Nanobody designs against a Tequatrovirus homing endonuclease

Target sequence: MKKYFTIYKTEILNLKTGIKKYYYGRHITNNINDSYVGSGNYIERVKVSNDHILSKTVLEVFDNYDKMVQAEILYIMAGKLKYGKNCVNLSYGGGG

Starting nanobody, numbered sequentially along the chain: QVQLVESGGGLVQTGDSLRLSCAASGRTSIVLSMGWFRQAPGKERELVAAISIASGSTYYADFAKGRFTISRDNAKNMLYLRMSSLKPEDTAVYYCAAGLFPTYSSREEDYDYWGQGTQVTVSS

Folding the sequences together gives this model.
Amino acid sequence: MKKYFTIYKTEILNLKTGIKKYYYGRHITNNINDSYVGSGNYIERVKVSNDHILSKTVLEVFDNYDKMVQAEILYIMAGKLKYGKNCVNLSYGGGG
Amino acid sequence: QVQLVESGGGLVQTGDSLRLSCAASGRTSIVLSMGWFRQAPGKERELVAAISIASGSTYYADFAKGRFTISRDNAKNMLYLRMSSLKPEDTAVYYCAAGLFPTYSSREEDYDYWGQGTQVTVSS
């Protein structure tokens, strides 16, 4: 089975407020179309909420782990610059 | 926080070549992707070519493949589009765009900074 080193974006729509938030992460998978949407603290809380819709988009695929981890840092930095407080990443990546 | 200024447009003949330039200034260190878009009269703005600053990877729309070349001079913060074998249907306003994310996109909403555009007119 081929292993994919991916960077993804999860969009989180709050149905009560209409506010959309964004999460950027890395995901290693043998199925690029799997249902994975993230595993950070914020993601885990909203996944069980009937008031939120989450959708994942795979943004980039790499051929090795180190390129993926370095890219994750750049995507999170970009997300924070573009979306401010609506980018819900707590750290700049690299560690999980 | 990033300003983009295009230049190099003009009136040319069918078959001619032309190089467009885009000067980036301001907080350019946050720019991780750049691209050229064009908008012909009565049409939607469309991607022509794009480049990832981090990887150097390039993308070309089908109409541009084999005729147009995107390139960047990192030291001068310049983006270029060399267009050859120009046709009347290439007549459009050409826009430079810059994005915060490291990969390129064909969607204009994924680019955060835009130039004012430069007119290219190709006569038959």

All structures and binding effects here are predictions from modelled interfaces, not measurements.

What happens with the replacements L32I and S106R, when the binder's Leu32 in CDR1 rests against the target's Leu74 and its Ser106 in CDR3 makes no lasting contact? Predicted affinity decreases sharply, and the starting design remains the incumbent, the best so far. No reliable pose emerges. Isoleucine branches closer to the backbone and may fit poorly against Leu74, but the added arginine could also be responsible.

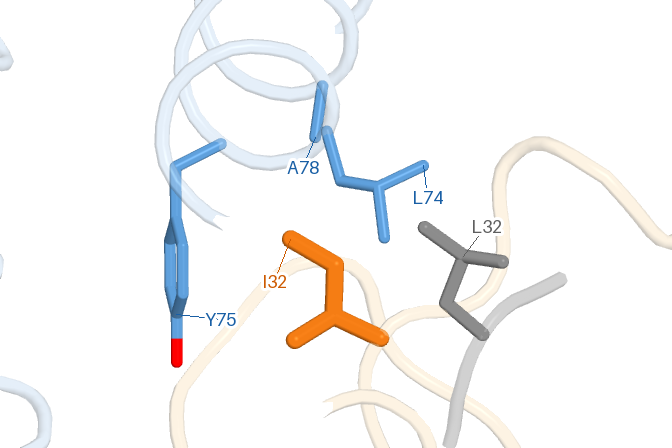
L32I near the target's Leu74, Tyr75 and Ala78, with the old side chain gray, the new one orange and target residues blue. These views use one predicted model apiece and draw its polar contacts as dashes; the discussion ignores those that don't recur across predictions.

How does a design with A54S and P102N fare, given that Ala54 in CDR2 has no stable contact and Pro102 in CDR3 lies against the target's Leu74 and Tyr75? It is predicted to impair binding severely and is dropped. The model cannot place it with confidence. Both replacements add polarity, and asparagine plausibly suits this hydrophobic patch less well than proline.

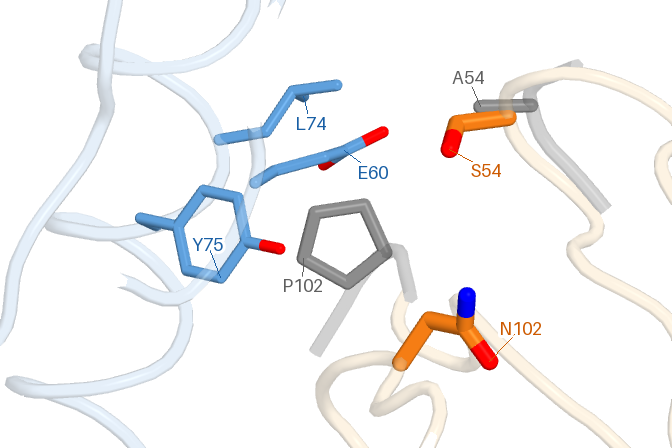
P102N and A54S in superimposed designs, with the target's Glu60, Leu74 and Tyr75.

What about L32R with D112P, where Leu32 touches the target's Leu74 and Asp112 in CDR3 forms a salt bridge with the target's Lys82? The pair is predicted to be highly damaging, so the incumbent stays. Its binding position is uncertain. Arginine would bring a charge to a nonpolar contact, while proline cannot form the salt bridge, and either could be costly.

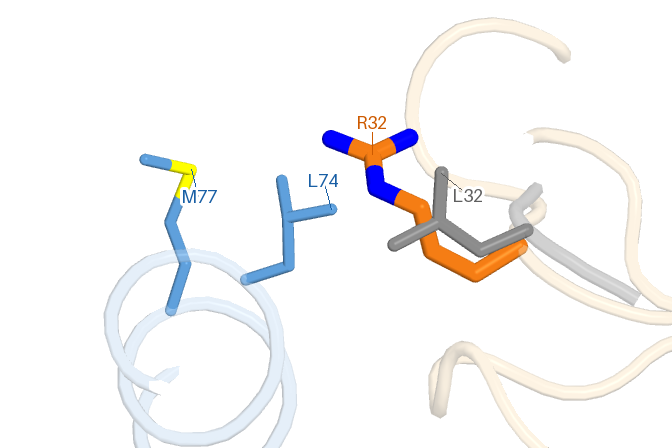
L32R beside the target's Leu74 and Met77.

What follows from A54L and P102W, replacing an alanine with no steady partner and the proline that meets the target's Leu74 and Tyr75? Predicted affinity increases, and this design becomes the incumbent. Leu54 nestles against the target's Phe62, Ala71, Leu74 and Tyr75. Trp102 leans on the target's Glu60 and makes a backbone hydrogen bond to Tyr75. The binder's Ser52 and Ser55 also gain hydrogen bonds to Glu60, and its Leu32 reaches Tyr75. The larger side chains probably help cover both strand and helix, though their contributions cannot be separated.

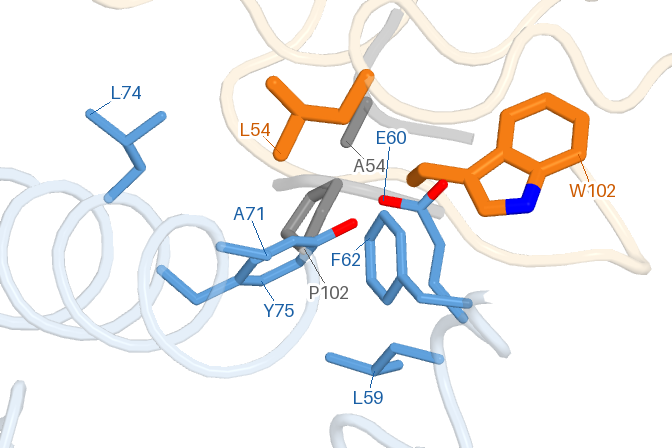
P102W and A54L in superimposed designs, with the target's Leu59, Glu60, Phe62, Ala71, Leu74 and Tyr75.

What do S55T and W102K do, when Ser55 in CDR2 hydrogen-bonds to the target's Glu60 and touches Phe62, and Trp102 contacts the target's Glu60 and Tyr75? The design underperforms badly in silico and is set aside. No dependable pose results. Lysine could in principle pair with Glu60, but it lacks tryptophan's broad ring, and threonine's extra methyl may crowd the serine's site.

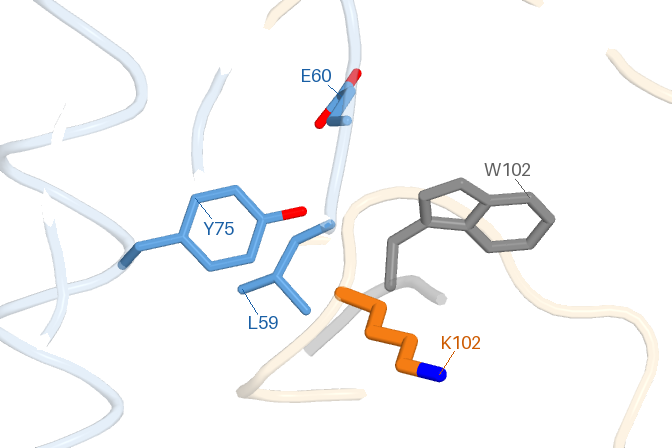
W102K with the target's Leu59, Glu60 and Tyr75.

How do S52A and F101A fare, given that Ser52 in CDR2 hydrogen-bonds to the target's Glu60 and Phe101 in CDR3 lies against the target's Tyr24, Tyr75, Ala78, Gly79, Lys82 and Tyr83? They are predicted to improve binding, and both carry forward in the new incumbent. Ala52 only grazes Glu60, and Ala101 keeps just Tyr75. The binder's Leu100 gains contact with Ala78, while its Tyr104 eases off the target's Leu59. The mostly lost contacts do not explain the gain, although less bulk may let the loop settle against the helix.

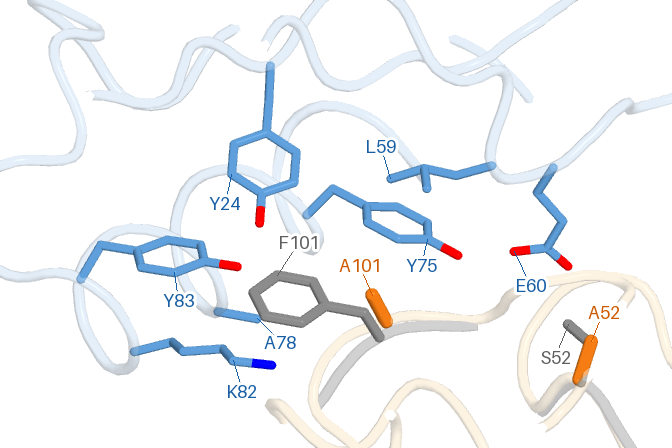
F101A and S52A with the target's Tyr24, Glu60, Tyr75, Ala78, Lys82 and Tyr83.

What is the effect of R27D and Y104S, where Arg27 in CDR1 brushes the target's Leu81 and Tyr104 in CDR3 skims the target's strand from Val58 to Val61? The replacements are predicted to be tolerated, with essentially no change, and the incumbent is kept. Neither new residue holds a contact. Both positions seem peripheral enough that these large side chains can be spared.

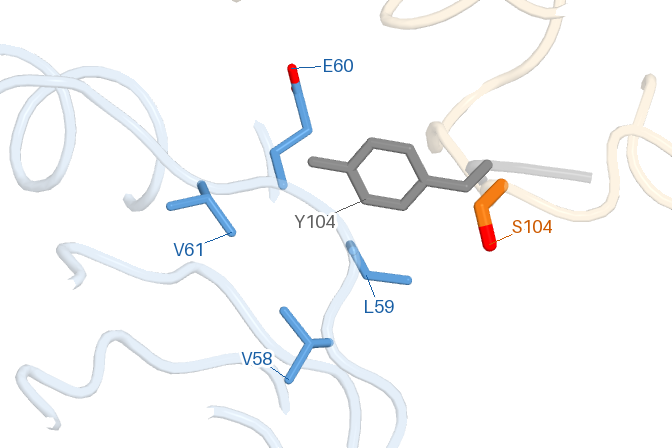
Y104S alongside the target's Val58, Leu59, Glu60 and Val61.

What about A101V and Y104D, with Ala101 resting on the target's Tyr75 and Tyr104 only lightly meeting the target's strand? Predicted affinity decreases, so neither is retained. Val101 contacts the target's Ala78 and Lys82 instead, and Asp104 meets its Thr57. The binder's Leu100 loses Ala78, and its Trp102 trades the backbone hydrogen bond to Tyr75 for one to the backbone of the target's Leu59. Although Leu54 picks up Tyr75, the shifted CDR3 appears to fit less well.

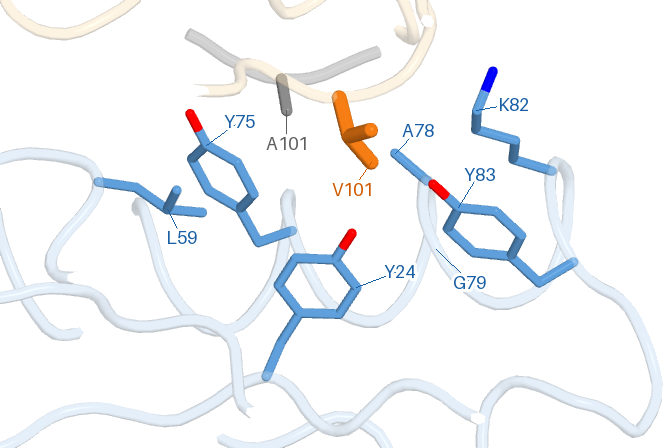
A101V with the target's Tyr24, Tyr75, Ala78, Gly79 and Lys82.

How does the design fare with L54D and Y104F, when Leu54 sits against the target's Phe62, Ala71 and Leu74 and Tyr104 skims the target's strand? The combination is expected to hurt greatly and is discarded. It has no well-defined pose. Aspartate is the likelier cause, since it would put a charge in a hydrophobic patch, whereas phenylalanine only removes a hydroxyl from a peripheral residue.

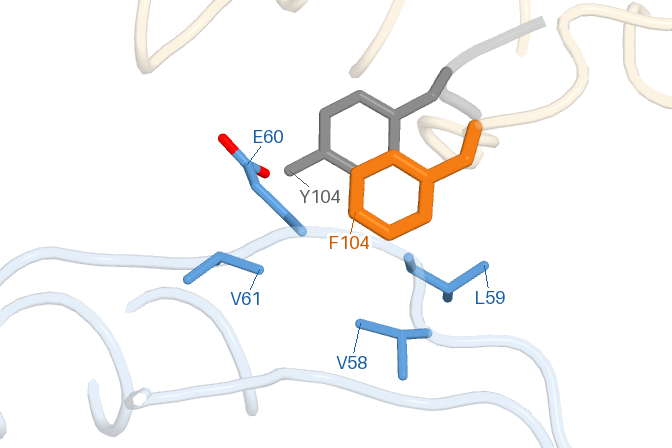
Y104F next to the target's Val58, Leu59, Glu60 and Val61.

What comes of L54I and D112R, replacing the leucine on the target's Phe62, Ala71 and Leu74 and the aspartate paired with the target's Lys82? Predicted affinity decreases steeply, leaving the incumbent in place. The model finds no convincing arrangement. Arginine would turn attraction to Lys82 into repulsion, and isoleucine's different shape may add to the cost.

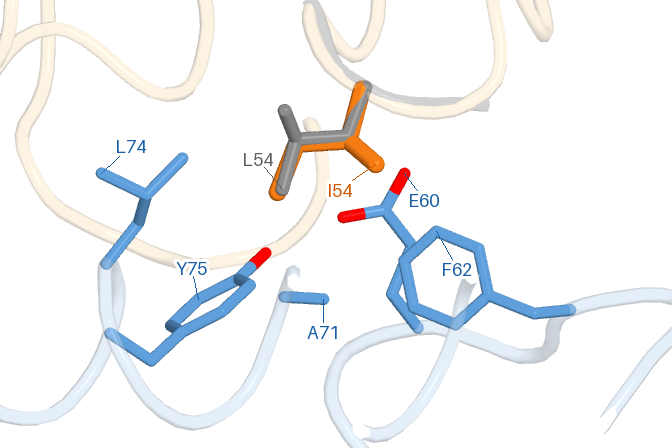
L54I in superimposed designs, with the target's Phe62, Ala71, Leu74 and Tyr75.

What happens with L32F and A101M, given that Leu32 touches the target's Leu74 and Tyr75 and Ala101 touches that same tyrosine? They are predicted to impair binding heavily and are not kept. No trustworthy pose is found. Both stay hydrophobic but add bulk, which suggests limited room along this helix in the incumbent's arrangement.

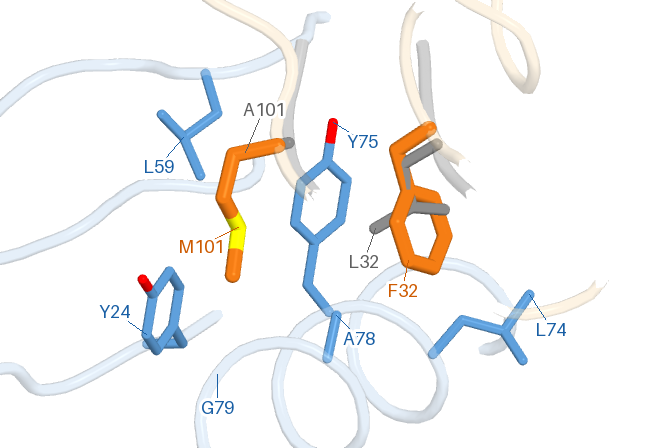
L32F and A101M with the target's Tyr24, Leu74, Tyr75 and Ala78.

How do R27F and S55G fare, where Arg27 grazes the target's Leu81 and Ser55 touches the target's Phe62 and bonds to Glu60 through both backbone and side chain? The design underperforms the incumbent by a wide margin in silico and is dropped. Phe27 finds no partner, and Gly55 keeps only the backbone bond. The binder's Trp102 still touches Tyr75 but moves its hydrogen bond to the target's Leu59, while Leu100 and Ala101 lose the target's Ala78 and Tyr75, respectively. Since position 27 tolerated aspartate, losing the serine side chain is the more plausible cause.

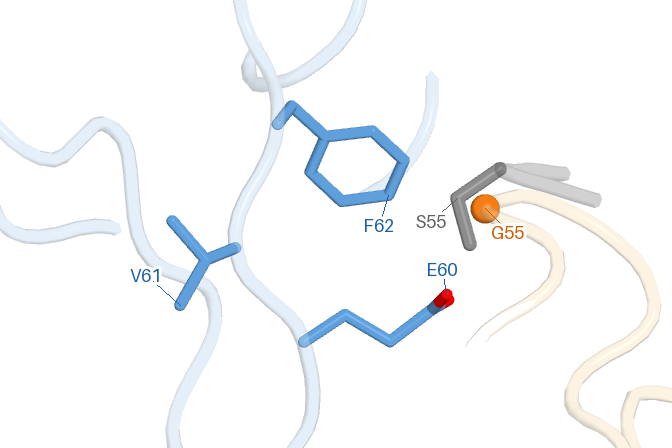
S55G with the target's Glu60, Val61 and Phe62.

What do L100N and D112E do, when Leu100 in CDR3 lies against the target's Ala78, Leu81 and Lys82 and Asp112 forms its salt bridge with that lysine? They are predicted to be severely damaging, and the incumbent holds. The pose is unresolved. Asparagine would give up a hydrophobic contact, and glutamate, though still negative, may be too long for the same pairing.

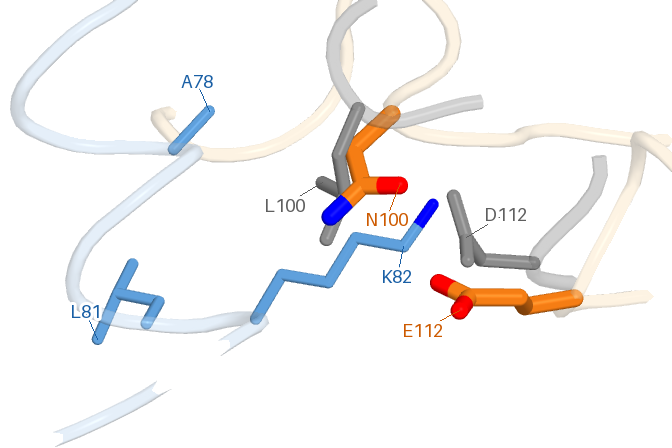
L100N and D112E with the target's Ala78, Leu81 and Lys82.

What about S55V and D112F, which replace the serine bonded to the target's Glu60 and the aspartate paired with the target's Lys82? Predicted affinity decreases drastically, so both are left behind. The binder cannot be placed reliably. Valine has no hydroxyl and phenylalanine no charge, so the loss probably reflects missing polar interactions at one or both sites.

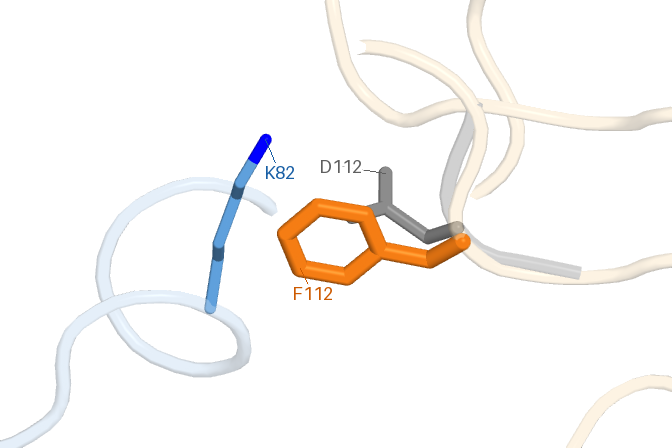
D112F in superimposed designs, with the target's Lys82.

What follows from I30V and A101P, given that Ile30 in CDR1 rests on the target's Met77, Ala78 and Leu81 and Ala101 on the target's Tyr75? The pair is expected to hurt considerably and is not adopted. Val30 only brushes Ala78 and Leu81. Pro101 meets the target's Tyr24 and Lys82 instead of Tyr75, and the binder's Trp102 gains contact with the target's Leu59. Valine seems too short to cover the helix, and proline may reshape CDR3.

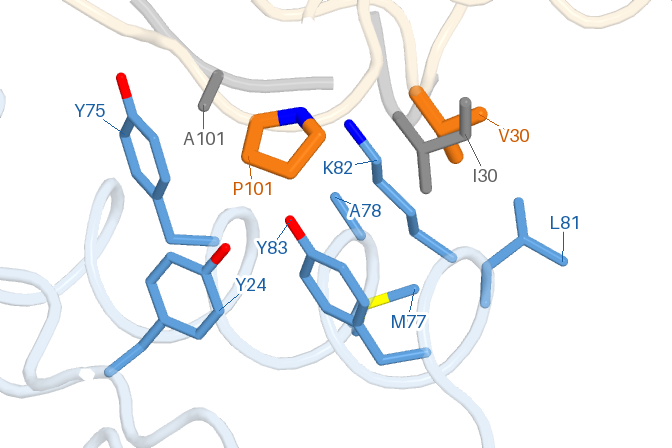
A101P and I30V with the target's Tyr24, Tyr75, Met77, Ala78, Leu81 and Lys82.

How does a design with L32Y and W102K fare, where Leu32 contacts the target's Leu74 and Tyr75 and Trp102 contacts the target's Glu60 and Tyr75? It is predicted to impair binding strongly, and the incumbent stands. No credible pose appears. Both designs containing Lys102 behave this way, which casts suspicion on the lysine, but tyrosine may also be too large at position 32.

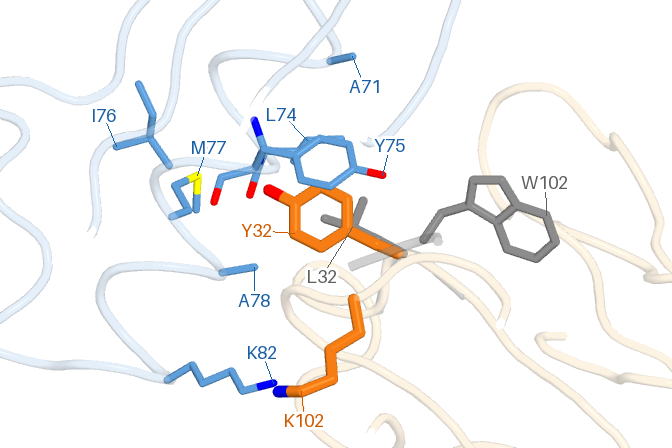
W102K and L32Y in superimposed designs, with the target's Ala71, Leu74, Tyr75 and Ala78.

What is the effect of L32M and L54I, when Leu32 lies on the target's Leu74 and Tyr75 and Leu54 on the target's Phe62, Ala71 and Leu74? Predicted affinity decreases, and the incumbent is retained. Met32 preserves both contacts, while Ile54 keeps Phe62 and Ala71 but loses Leu74. Leucine's shape may cover this patch better. Because this design keeps a pose with Ile54, the larger predicted loss with L54I and D112R probably owes much to the arginine.

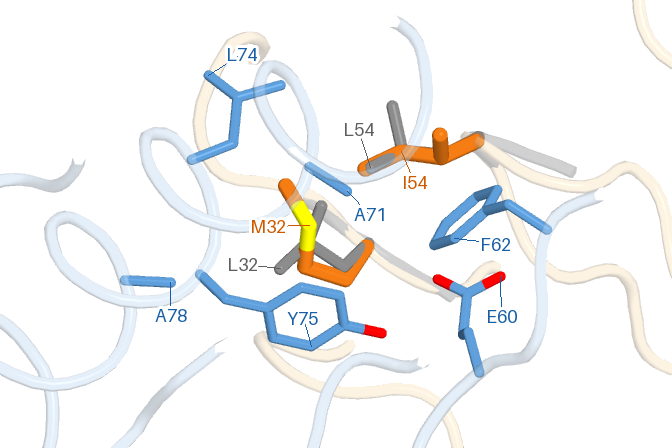
L54I and L32M with the target's Phe62, Ala71, Leu74 and Tyr75.

The best design overall carries S52A, A54L, F101A and P102W. It far outperforms the starting nanobody in silico, and its modelled interface is moderately confident.

Final sequence: QVQLVESGGGLVQTGDSLRLSCAASGRTSIVLSMGWFRQAPGKERELVAAIAILSGSTYYADFAKGRFTISRDNAKNMLYLRMSSLKPEDTAVYYCAAGLAWTYSSREEDYDYWGQGTQVTVSS

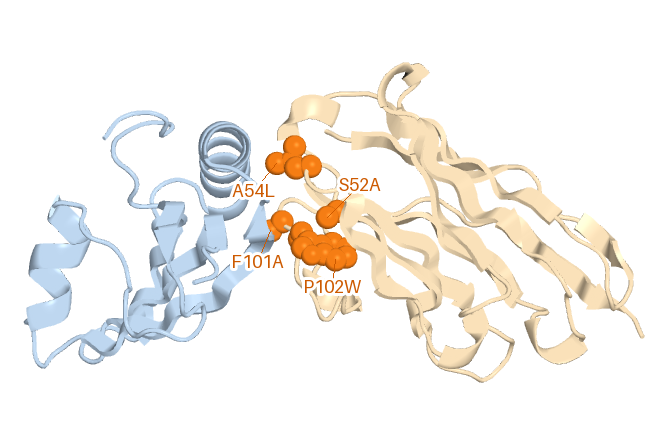
The whole final complex, with the target pale blue, the binder pale orange and side chains that differ from the start as orange spheres.

The predictions favor a binder that covers the target's helix from Ala71 to Lys82 and the neighboring strand at Glu60 and Phe62. Hydrophobic side chains of the right shape do much of this: the binder's Ile30 on the target's Met77, Ala78 and Leu81, Leu32 on Leu74 and Tyr75, Leu54 on Phe62, Ala71 and Leu74, and Leu100 on Ala78, Leu81 and Lys82. In CDR3, they favor a small alanine at 101 beside a tryptophan at 102, which rests on the target's Glu60 and makes a backbone hydrogen bond to Tyr75. Two polar anchors complete the interface, the binder's Ser55 bonded to Glu60 and its Asp112 paired with Lys82.

The binder's positions 27 and 104 appear to contribute little, and position 52 can do without its hydroxyl. The predictions disfavor polar or charged side chains at the hydrophobic contacts, lysine at 102, added bulk at 32 or 101, and changes to either polar anchor, and even conservative swaps at the leucines appear risky. Since every design changes two positions together, these single-position preferences remain inferences.